# Designing an antibody Fv against a DUF433 protein

The target is a bacterial DUF433 domain-containing protein.

Target sequence: MSYQDIITIEPDKRGGKPCIRRMRITVYDVLGWLASGMSYAEILEDFPELTEDDIRACLEFAADREHRLVATVGAA

Starting Fv (heavy chain H: and light chain L:, each numbered sequentially): VH: EVQLVQSGAEVKKPGASVKVSCKASGYTFTDYAMHWVRQAPGQGLEWIGGIRPKYGKTKYRRKFQGRVTMTADTSTSTVYMELSSLRSEDTAVYYCTRLLSRTSPDDGDYWGQGTLVTVSS VL: DVQVTQSPSSLSASVGDRVTITCRSSQSLYFGPFDNELSWYLHKPGKAPQLLIYGASERASGVPDRFSGSGSGTDFTLTISSLQPEDFATYYCLQDRLSLFTFGQGTKVEIK

Folding the sequences together gives this model.
Amino acid sequence: MSYQDIITIEPDKRGGKPCIRRMRITVYDVLGWLASGMSYAEILEDFPELTEDDIRACLEFAADREHRLVATVGAA
Amino acid sequence: EVQLVQSGAEVKKPGASVKVSCKASGYTFTDYAMHWVRQAPGQGLEWIGGIRPKYGKTKYRRKFQGRVTMTADTSTSTVYMELSSLRSEDTAVYYCTRLLSRTSPDDGDYWGQGTLVTVSS
Amino acid sequence: DVQVTQSPSSLSASVGDRVTITCRSSQSLYFGPFDNELSWYLHKPGKAPQLLIYGASERASGVPDRFSGSGSGTDFTLTISSLQPEDFATYYCLQDRLSLFTFGQGTKVEIK
């Protein structure tokens, strides 16, 4: 719910990938940085236009999407 | 309508410093990073570094660490690049550019006219 | 710093030829095949570099359909499907890793 105010999808931007607040930074950029071992503080140092809420929204988006996928497959 | 206008050509001796300016117009200066790229005679393009004027943050290619300083003056919408301890291999055309990147709010890519810096004895 | 190598360094081709240029980085841009922050530029002497492709595969505004990009991770390709007279130039890839930018060494495309 809260990520829906932060995550945007625009067909002409980054190939339609989900982005933060109409920026060109994608959810996948943030997930990749976290997966590579970057902390919130390290990400915000490199990308000061982001907030902790933005990073958290990327995680919430991914979690919701994964939960919906699992629920759909599990019914089979 | 986006324009990046650079200062004029410079001739310098080895060991000196040079400061090149880049005045931006036609957009909200603080919303975009500004980058510096050079091309030496017979060489390819080389990224030197960039500055985020809103945050005063800089990143430099390791090769230039300790020799380059980038600054921004938001009141005049101008970015400066100063390169010190000049050598003959620093002879190049220096461009300021608003490179398209993931930190850009739109997909525009704009380049200044270039500034020739010649380092000779 | 990430190293970015283009192949070939130069090539000779005729109008109408299909041209393929590759760009390889020493490190993946982040994790997996979704990391594609790589751009392609066309550069002619006396002119500013011109953006052709961004995000590995997105064509910049006004760029003809004959230019296409592909790849992810460490390996990227620019393809010109039918070379035109105005396409003889030097081509550069540009990698953006955490706002540290690295150009490839360039690929000069010459008329045969």

All structures and changes in binding described here are predicted, not measured.

## Round 1: H:Tyr55 and H:Arg102

With asparagine in place of H:Tyr55 (CDR-H2) and methionine in place of H:Arg102 (CDR-H3), predicted binding is weaker. Originally, the tyrosine rests against target Pro48 and Glu49. The arginine forms a salt bridge with target Asp29, contacts Ile25, Trp33 and Phe47, and hydrogen-bonds to Ile25 backbone to backbone. The variant gives up a ring and a charge, but cannot be placed reliably enough to show which matters. The starting design remains the running best.

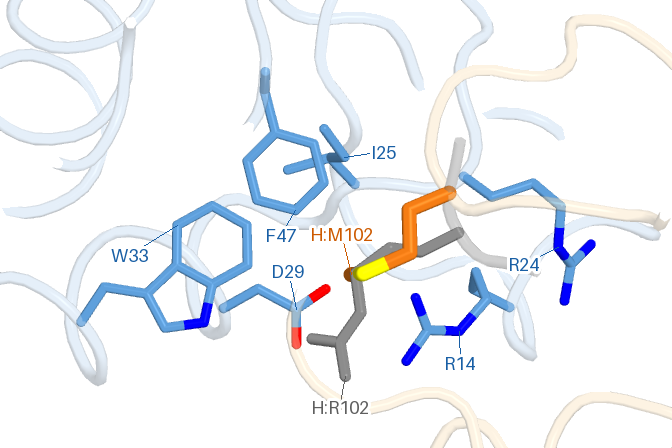
Methionine (orange) in place of H:Arg102 (gray), with target residues in blue, including Ile25, Asp29, Trp33 and Phe47. The close-ups each come from a single predicted structure, whose polar contacts are dashed; the text follows the consensus of the predictions, so the two can differ.

## Round 2: H:Arg102, H:Ser104, L:Tyr30 and L:Ser99

This round puts tyrosine in place of H:Arg102, tryptophan in place of H:Ser104 (CDR-H3), glutamine in place of L:Tyr30 (CDR-L1) and valine in place of L:Ser99 (CDR-L3). It ranks lower and is dropped. In the running best, L:Tyr30 lies against target Tyr28 and Gly32, while the two serines only graze Arg24 and Phe47, respectively. The new pose is uncertain, so contacts cannot explain the decline.

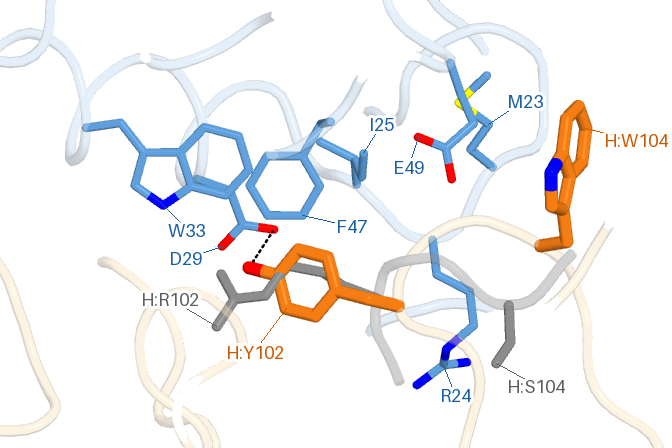
Tyrosine in place of H:Arg102 and tryptophan in place of H:Ser104, with target Arg24, Asp29, Trp33 and Phe47.

## Round 3: H:Tyr55, L:Tyr30, L:Phe31 and L:Leu98

The mutations are asparagine in place of H:Tyr55, leucine in place of L:Tyr30, tyrosine in place of L:Phe31 (CDR-L1) and methionine in place of L:Leu98 (CDR-L3). Predicted binding is about unchanged, and the running best stands.

The pose shifts. H:Asn55, L:Leu30 and L:Met98 make no lasting contact, and H:Lys57 loses its salt bridge to target Glu45. However, L:Tyr31 takes over the hydrophobic patch that L:Leu98 covered, target Trp33, Met38 and Phe47, and hydrogen-bonds to Asp46. The gains may offset the losses.

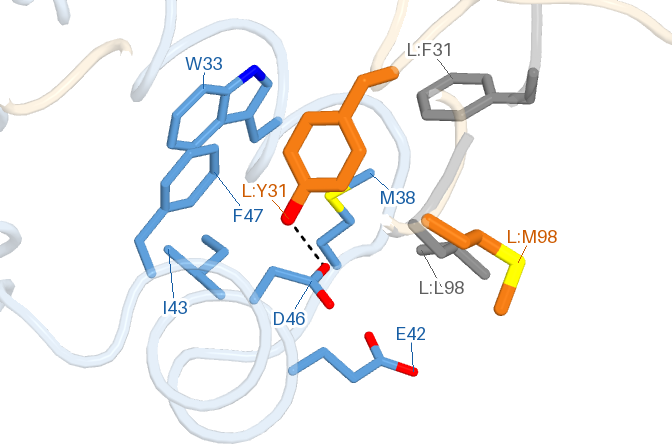
Tyrosine in place of L:Phe31 and methionine in place of L:Leu98, with the old binder overlaid on the new pose near target Trp33, Met38, Asp46 and Phe47.

## Round 4: H:Arg102 and L:Phe31

Tyrosine in place of H:Arg102, with serine in place of L:Phe31, is computed to be unfavorable, and neither is kept. H:Tyr102 preserves the hydrophobic contacts and adds a backbone hydrogen bond to target Arg24, but gives up the Asp29 salt bridge. The small serine loses the phenylalanine's contacts with target Gly32 and Ala35, and the H:Lys57 salt bridge also goes. New contacts elsewhere, including a salt bridge from L:Asp35 to target Lys17, apparently do not compensate.

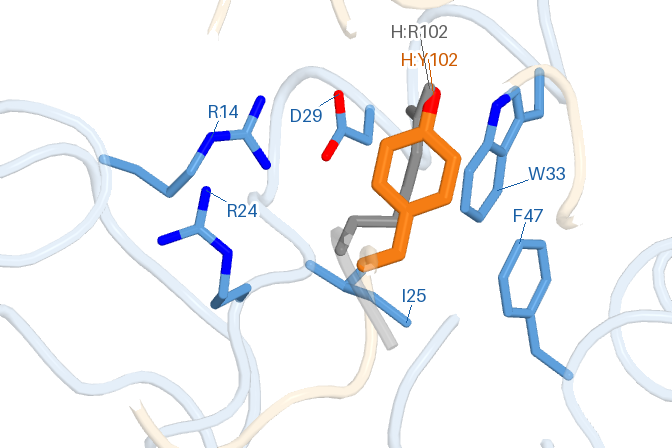
Tyrosine in place of H:Arg102, among target Arg24, Ile25, Asp29, Trp33 and Phe47.

## Round 5: H:Tyr55 and H:Arg102

With phenylalanine in place of H:Tyr55 and leucine in place of H:Arg102, predicted binding is stronger, and this becomes the running best. H:Phe55 still covers target Pro48 and Glu49, so the hydroxyl seems dispensable. H:Leu102 sits against target Trp33 and Phe47, and its backbone pairs with both Arg24 and Ile25. H:Arg52 also gains a hydrogen bond to the backbone of target Asp46.

The Asp29 salt bridge thus appears optional. A compact, branched hydrophobe may suit these aromatic neighbors, although methionine and tyrosine were tried alongside different mutations and cannot be compared directly.

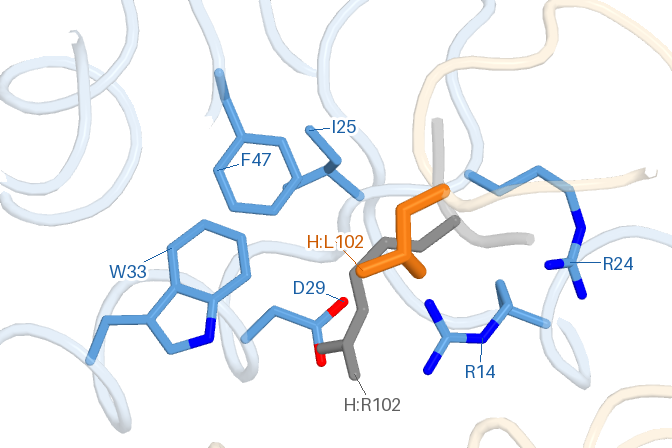
Leucine in place of H:Arg102, among target Arg24, Ile25, Asp29, Trp33 and Phe47.

## Round 6: H:Phe55, H:Lys57, L:Asn36 and L:Glu58

Next come serine in place of H:Phe55, arginine in place of H:Lys57 (CDR-H2), glutamine in place of L:Asn36 (CDR-L1) and aspartate in place of L:Glu58 (CDR-L2). Predicted affinity is far lower, and all are discarded. The original light-chain residues make little or no contact, so suspicion falls on the lost ring over target Pro48 and the altered partner for Glu45. Without a dependable pose, this remains a guess.

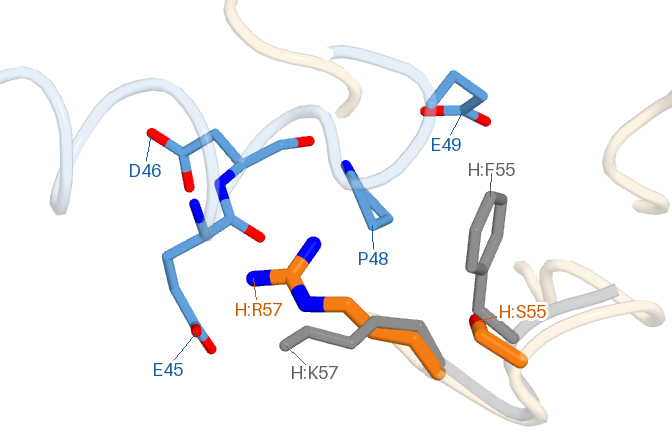
Arginine in place of H:Lys57 and serine in place of H:Phe55, overlaid on the earlier pose beside target Glu45, Asp46, Pro48 and Glu49.

## Round 7: H:Ser101 and L:Leu98

A variant with glycine in place of H:Ser101 (CDR-H3) and tyrosine in place of L:Leu98 ranks far lower and is set aside. The leucine reaches target Trp33, Met38, Asp46 and Phe47, whereas the tyrosine meets only Trp33, perhaps because its large, flat ring fits poorly. Glycine skims target Arg24 as serine did, but could also make the loop more flexible.

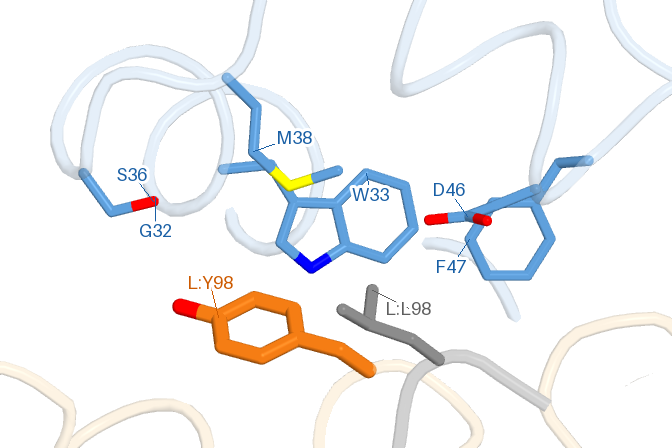
Tyrosine in place of L:Leu98, near target Trp33, Met38, Asp46 and Phe47.

## Round 8: L:Phe31 and L:Leu98

With glycine in place of L:Phe31 and proline in place of L:Leu98, predicted binding is reduced, leaving the running best as it is. Proline retains target Asp46 and Phe47 but lets go of Trp33 and Met38. Position L:31 makes only marginal contact before and after. Both new residues change backbone preferences, so loop shape may matter as well as packing.

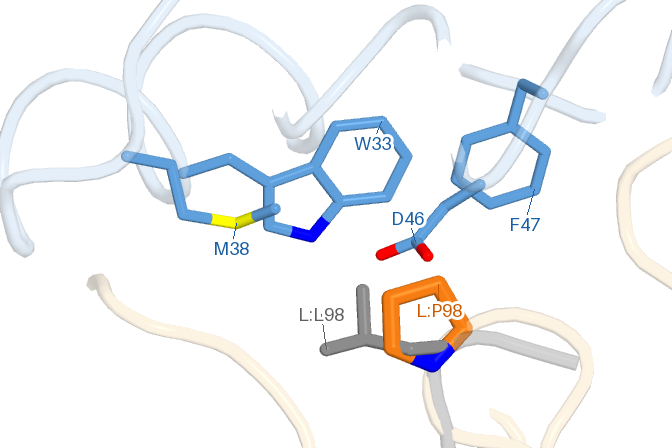
Proline in place of L:Leu98, near target Trp33, Met38, Asp46 and Phe47.

## Round 9: H:Arg52 and H:Pro105

Aspartate in place of H:Arg52 (CDR-H2) and threonine in place of H:Pro105 (CDR-H3) give weaker predicted binding and are not retained. The arginine's salt bridge with target Glu49 becomes a close approach of two negative charges, and its hydrogen bond to Asp46 disappears. H:Thr105 gains a backbone hydrogen bond to target Lys13 and contacts Arg22 and Met23, which makes the charge reversal the likelier cause.

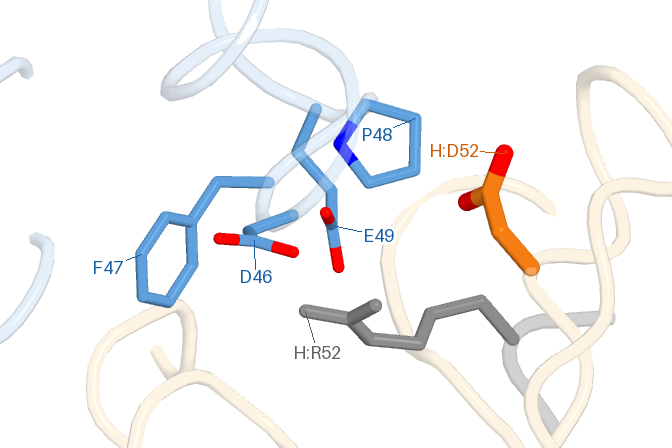
Aspartate in place of H:Arg52, beside target Asp46, Phe47, Pro48 and Glu49.

## Round 10: L:Asn36 and L:Glu58

Aspartate in place of L:Asn36 and serine in place of L:Glu58 leave predicted binding essentially unchanged. Position L:36 has no steady partner either way, and serine gives up only faint contacts with target Asp12, Arg14 and Gly15. Both positions seem peripheral here, and the running best stays.

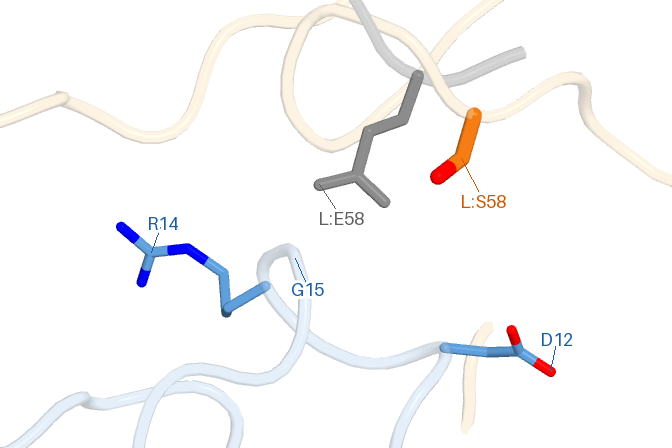
Serine in place of L:Glu58, with target Asp12, Arg14 and Gly15.

## Round 11: H:Pro105 and L:Leu98

With glutamine in place of H:Pro105 and asparagine in place of L:Leu98, predicted affinity is higher, and both enter the running best. H:Gln105 contacts target Met23 and makes a backbone hydrogen bond to Lys13, as threonine did. Proline, with its constrained backbone and no amide hydrogen, may hinder that bond. L:Asn98 trades contact with target Trp33 and Met38 for a hydrogen bond to Asp46. This round alone cannot divide the credit.

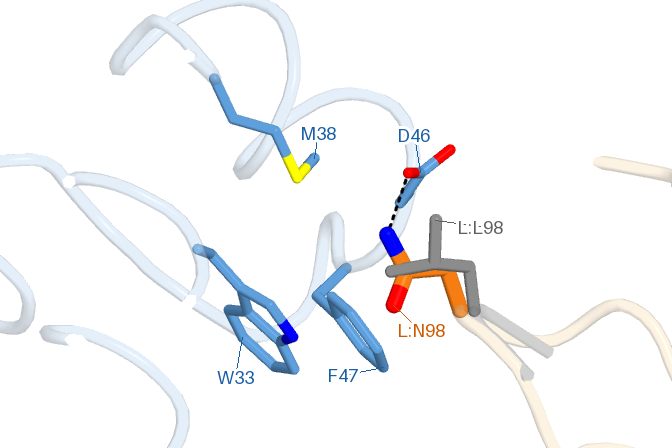
Asparagine in place of L:Leu98, near target Trp33, Met38, Asp46 and Phe47.

## Round 12: H:Lys59 and H:Gln105

Arginine in place of H:Lys59 (CDR-H2), with aspartate in place of H:Gln105, is computed to be strongly unfavorable and is dropped. Arginine keeps the lysine's salt bridge to target Asp46. Aspartate might seem a natural partner for target Lys13 and Arg22, yet it hardly reaches them, and both the backbone hydrogen bond and the Met23 contact vanish. The contacts point to aspartate without clearing arginine.

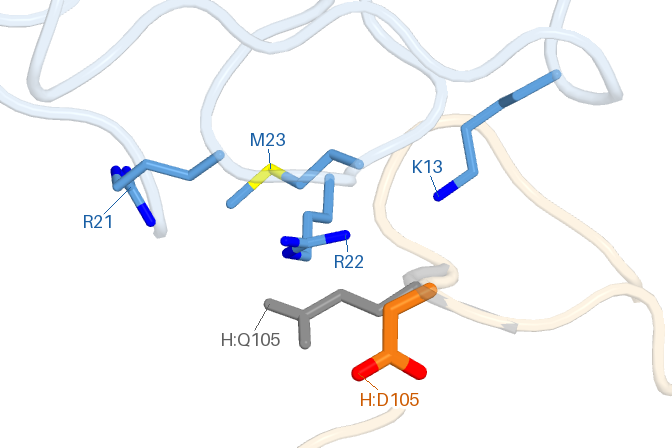
Aspartate in place of H:Gln105, beside target Lys13, Arg21, Arg22 and Met23.

## Round 13: L:Tyr30 and L:Asn98

With phenylalanine in place of L:Tyr30 and leucine in place of L:Asn98, the design ranks about level and is not adopted. Leucine recovers target Trp33 and Met38 at the cost of the Asp46 hydrogen bond, while L:30 loses only a faint contact with Asp29. The exchange looks even, suggesting that the gain in round 11 owes more to H:Gln105.

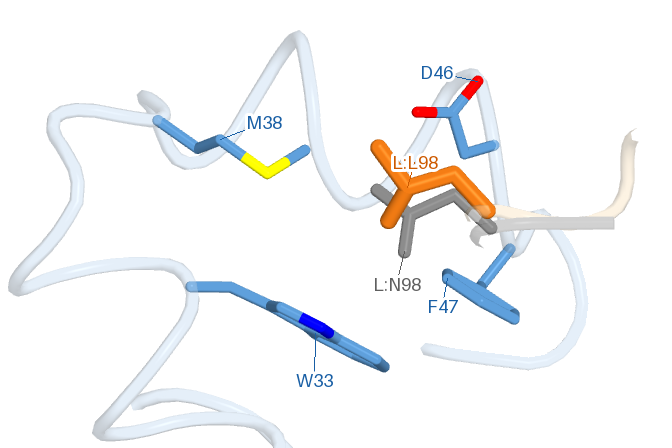
Leucine in place of L:Asn98, near target Trp33, Met38, Asp46 and Phe47.

## Round 14: H:Phe55 and H:Lys59

This round tries methionine in place of H:Phe55 and arginine in place of H:Lys59. Predicted binding is much weaker, so the running best holds. Flexible methionine does not maintain the ring's contacts with target Pro48 and Glu49. Arginine again keeps the Asp46 salt bridge, but it has now accompanied two large declines and may carry a cost that the contacts do not reveal.

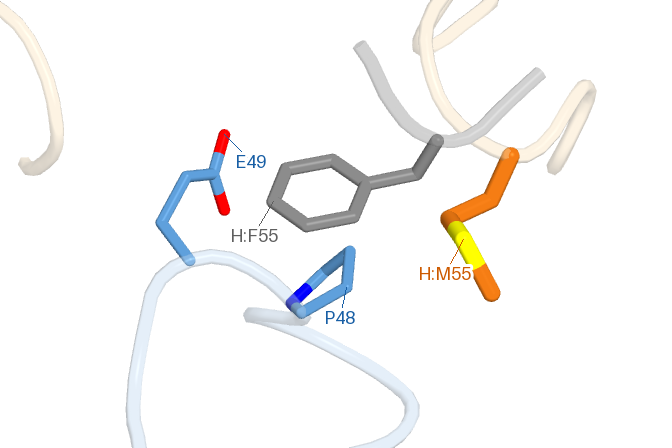
Methionine in place of H:Phe55, with target Pro48 and Glu49.

## Round 15: H:Ser101, H:Gln105, L:Tyr30 and L:Asn98

The mutations are threonine in place of both H:Ser101 and H:Gln105, phenylalanine in place of L:Tyr30 and leucine in place of L:Asn98. Predicted binding is improved, and all four join the running best.

Leucine again covers target Trp33, Met38 and Phe47, but the light-chain pair alone was neutral in round 13, which points to the threonines. H:Thr105 keeps the interactions with target Lys13 and Met23 and adds Arg22, while H:Thr101 only brushes Arg24. Their branched side chains may also steady the loop.

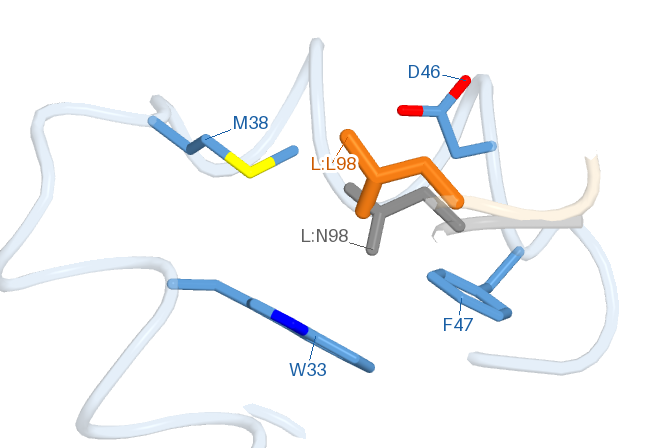
Leucine in place of L:Asn98, facing target Trp33, Met38, Asp46 and Phe47.

## Round 16: H:Thr105 and H:Asp107

With aspartate in place of H:Thr105 and tryptophan in place of H:Asp107 (CDR-H3), predicted affinity is far lower, and neither is kept. Tryptophan adds contacts with target Asp12, Lys13 and Arg24. However, H:Asp105 again loses the Lys13 hydrogen bond and the Met23 contact, and H:Ser104 loses its backbone pairing with target Arg24. Extra packing apparently cannot replace these interactions.

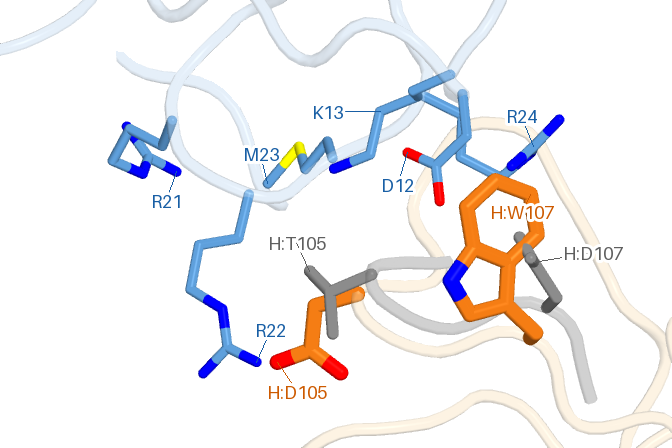
Aspartate in place of H:Thr105 and tryptophan in place of H:Asp107, with target Asp12, Lys13, Arg22, Met23 and Arg24.

## What the predictions favor

The overall best is the round 15 design, which ranks far higher than the start and has a confidently predicted interface. It differs by H:Phe55, H:Thr101, H:Leu102, H:Thr105 and L:Phe30.

Final sequence: VH: EVQLVQSGAEVKKPGASVKVSCKASGYTFTDYAMHWVRQAPGQGLEWIGGIRPKFGKTKYRRKFQGRVTMTADTSTSTVYMELSSLRSEDTAVYYCTRLLTLTSTDDGDYWGQGTLVTVSS VL: DVQVTQSPSSLSASVGDRVTITCRSSQSLFFGPFDNELSWYLHKPGKAPQLLIYGASERASGVPDRFSGSGSGTDFTLTISSLQPEDFATYYCLQDRLSLFTFGQGTKVEIK

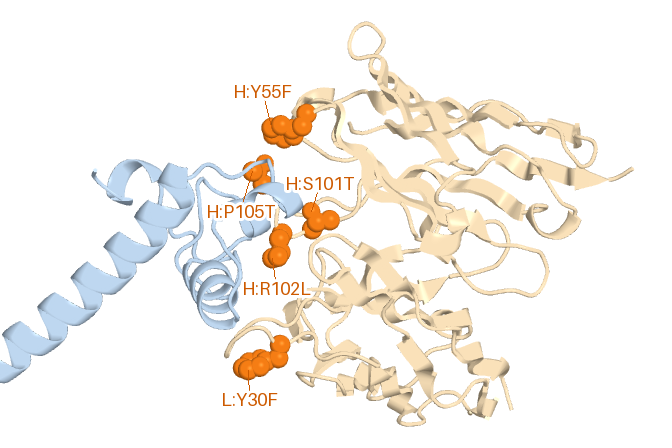
The final complex, with the target pale blue, the binder pale orange and the side chains that differ from the start as orange spheres.

The predictions favor a CDR-H3 that binds through its backbone, from H:Leu102 to target Arg24 and Ile25, from H:Ser104 to Arg24, and from H:Thr105 to Lys13. Its preferred side chains are a compact hydrophobe at H:102, against target Trp33 and Phe47, and a neutral polar residue at H:105. At L:98, leucine covers target Trp33, Met38 and Phe47, though asparagine bonding to Asp46 does about as well.

In CDR-H2, they favor positive charges facing the target's acids, pairing H:Arg52 with Glu49, H:Lys57 with Glu45 and H:Lys59 with Asp46, plus an aromatic ring at H:55 over Pro48.

Because mutations always come in groups here, the warnings are inferences. The predictions argue against aspartate at H:52 or H:105, arginine at H:59, tyrosine or proline at L:98 and, in this pose, losing the ring at H:55.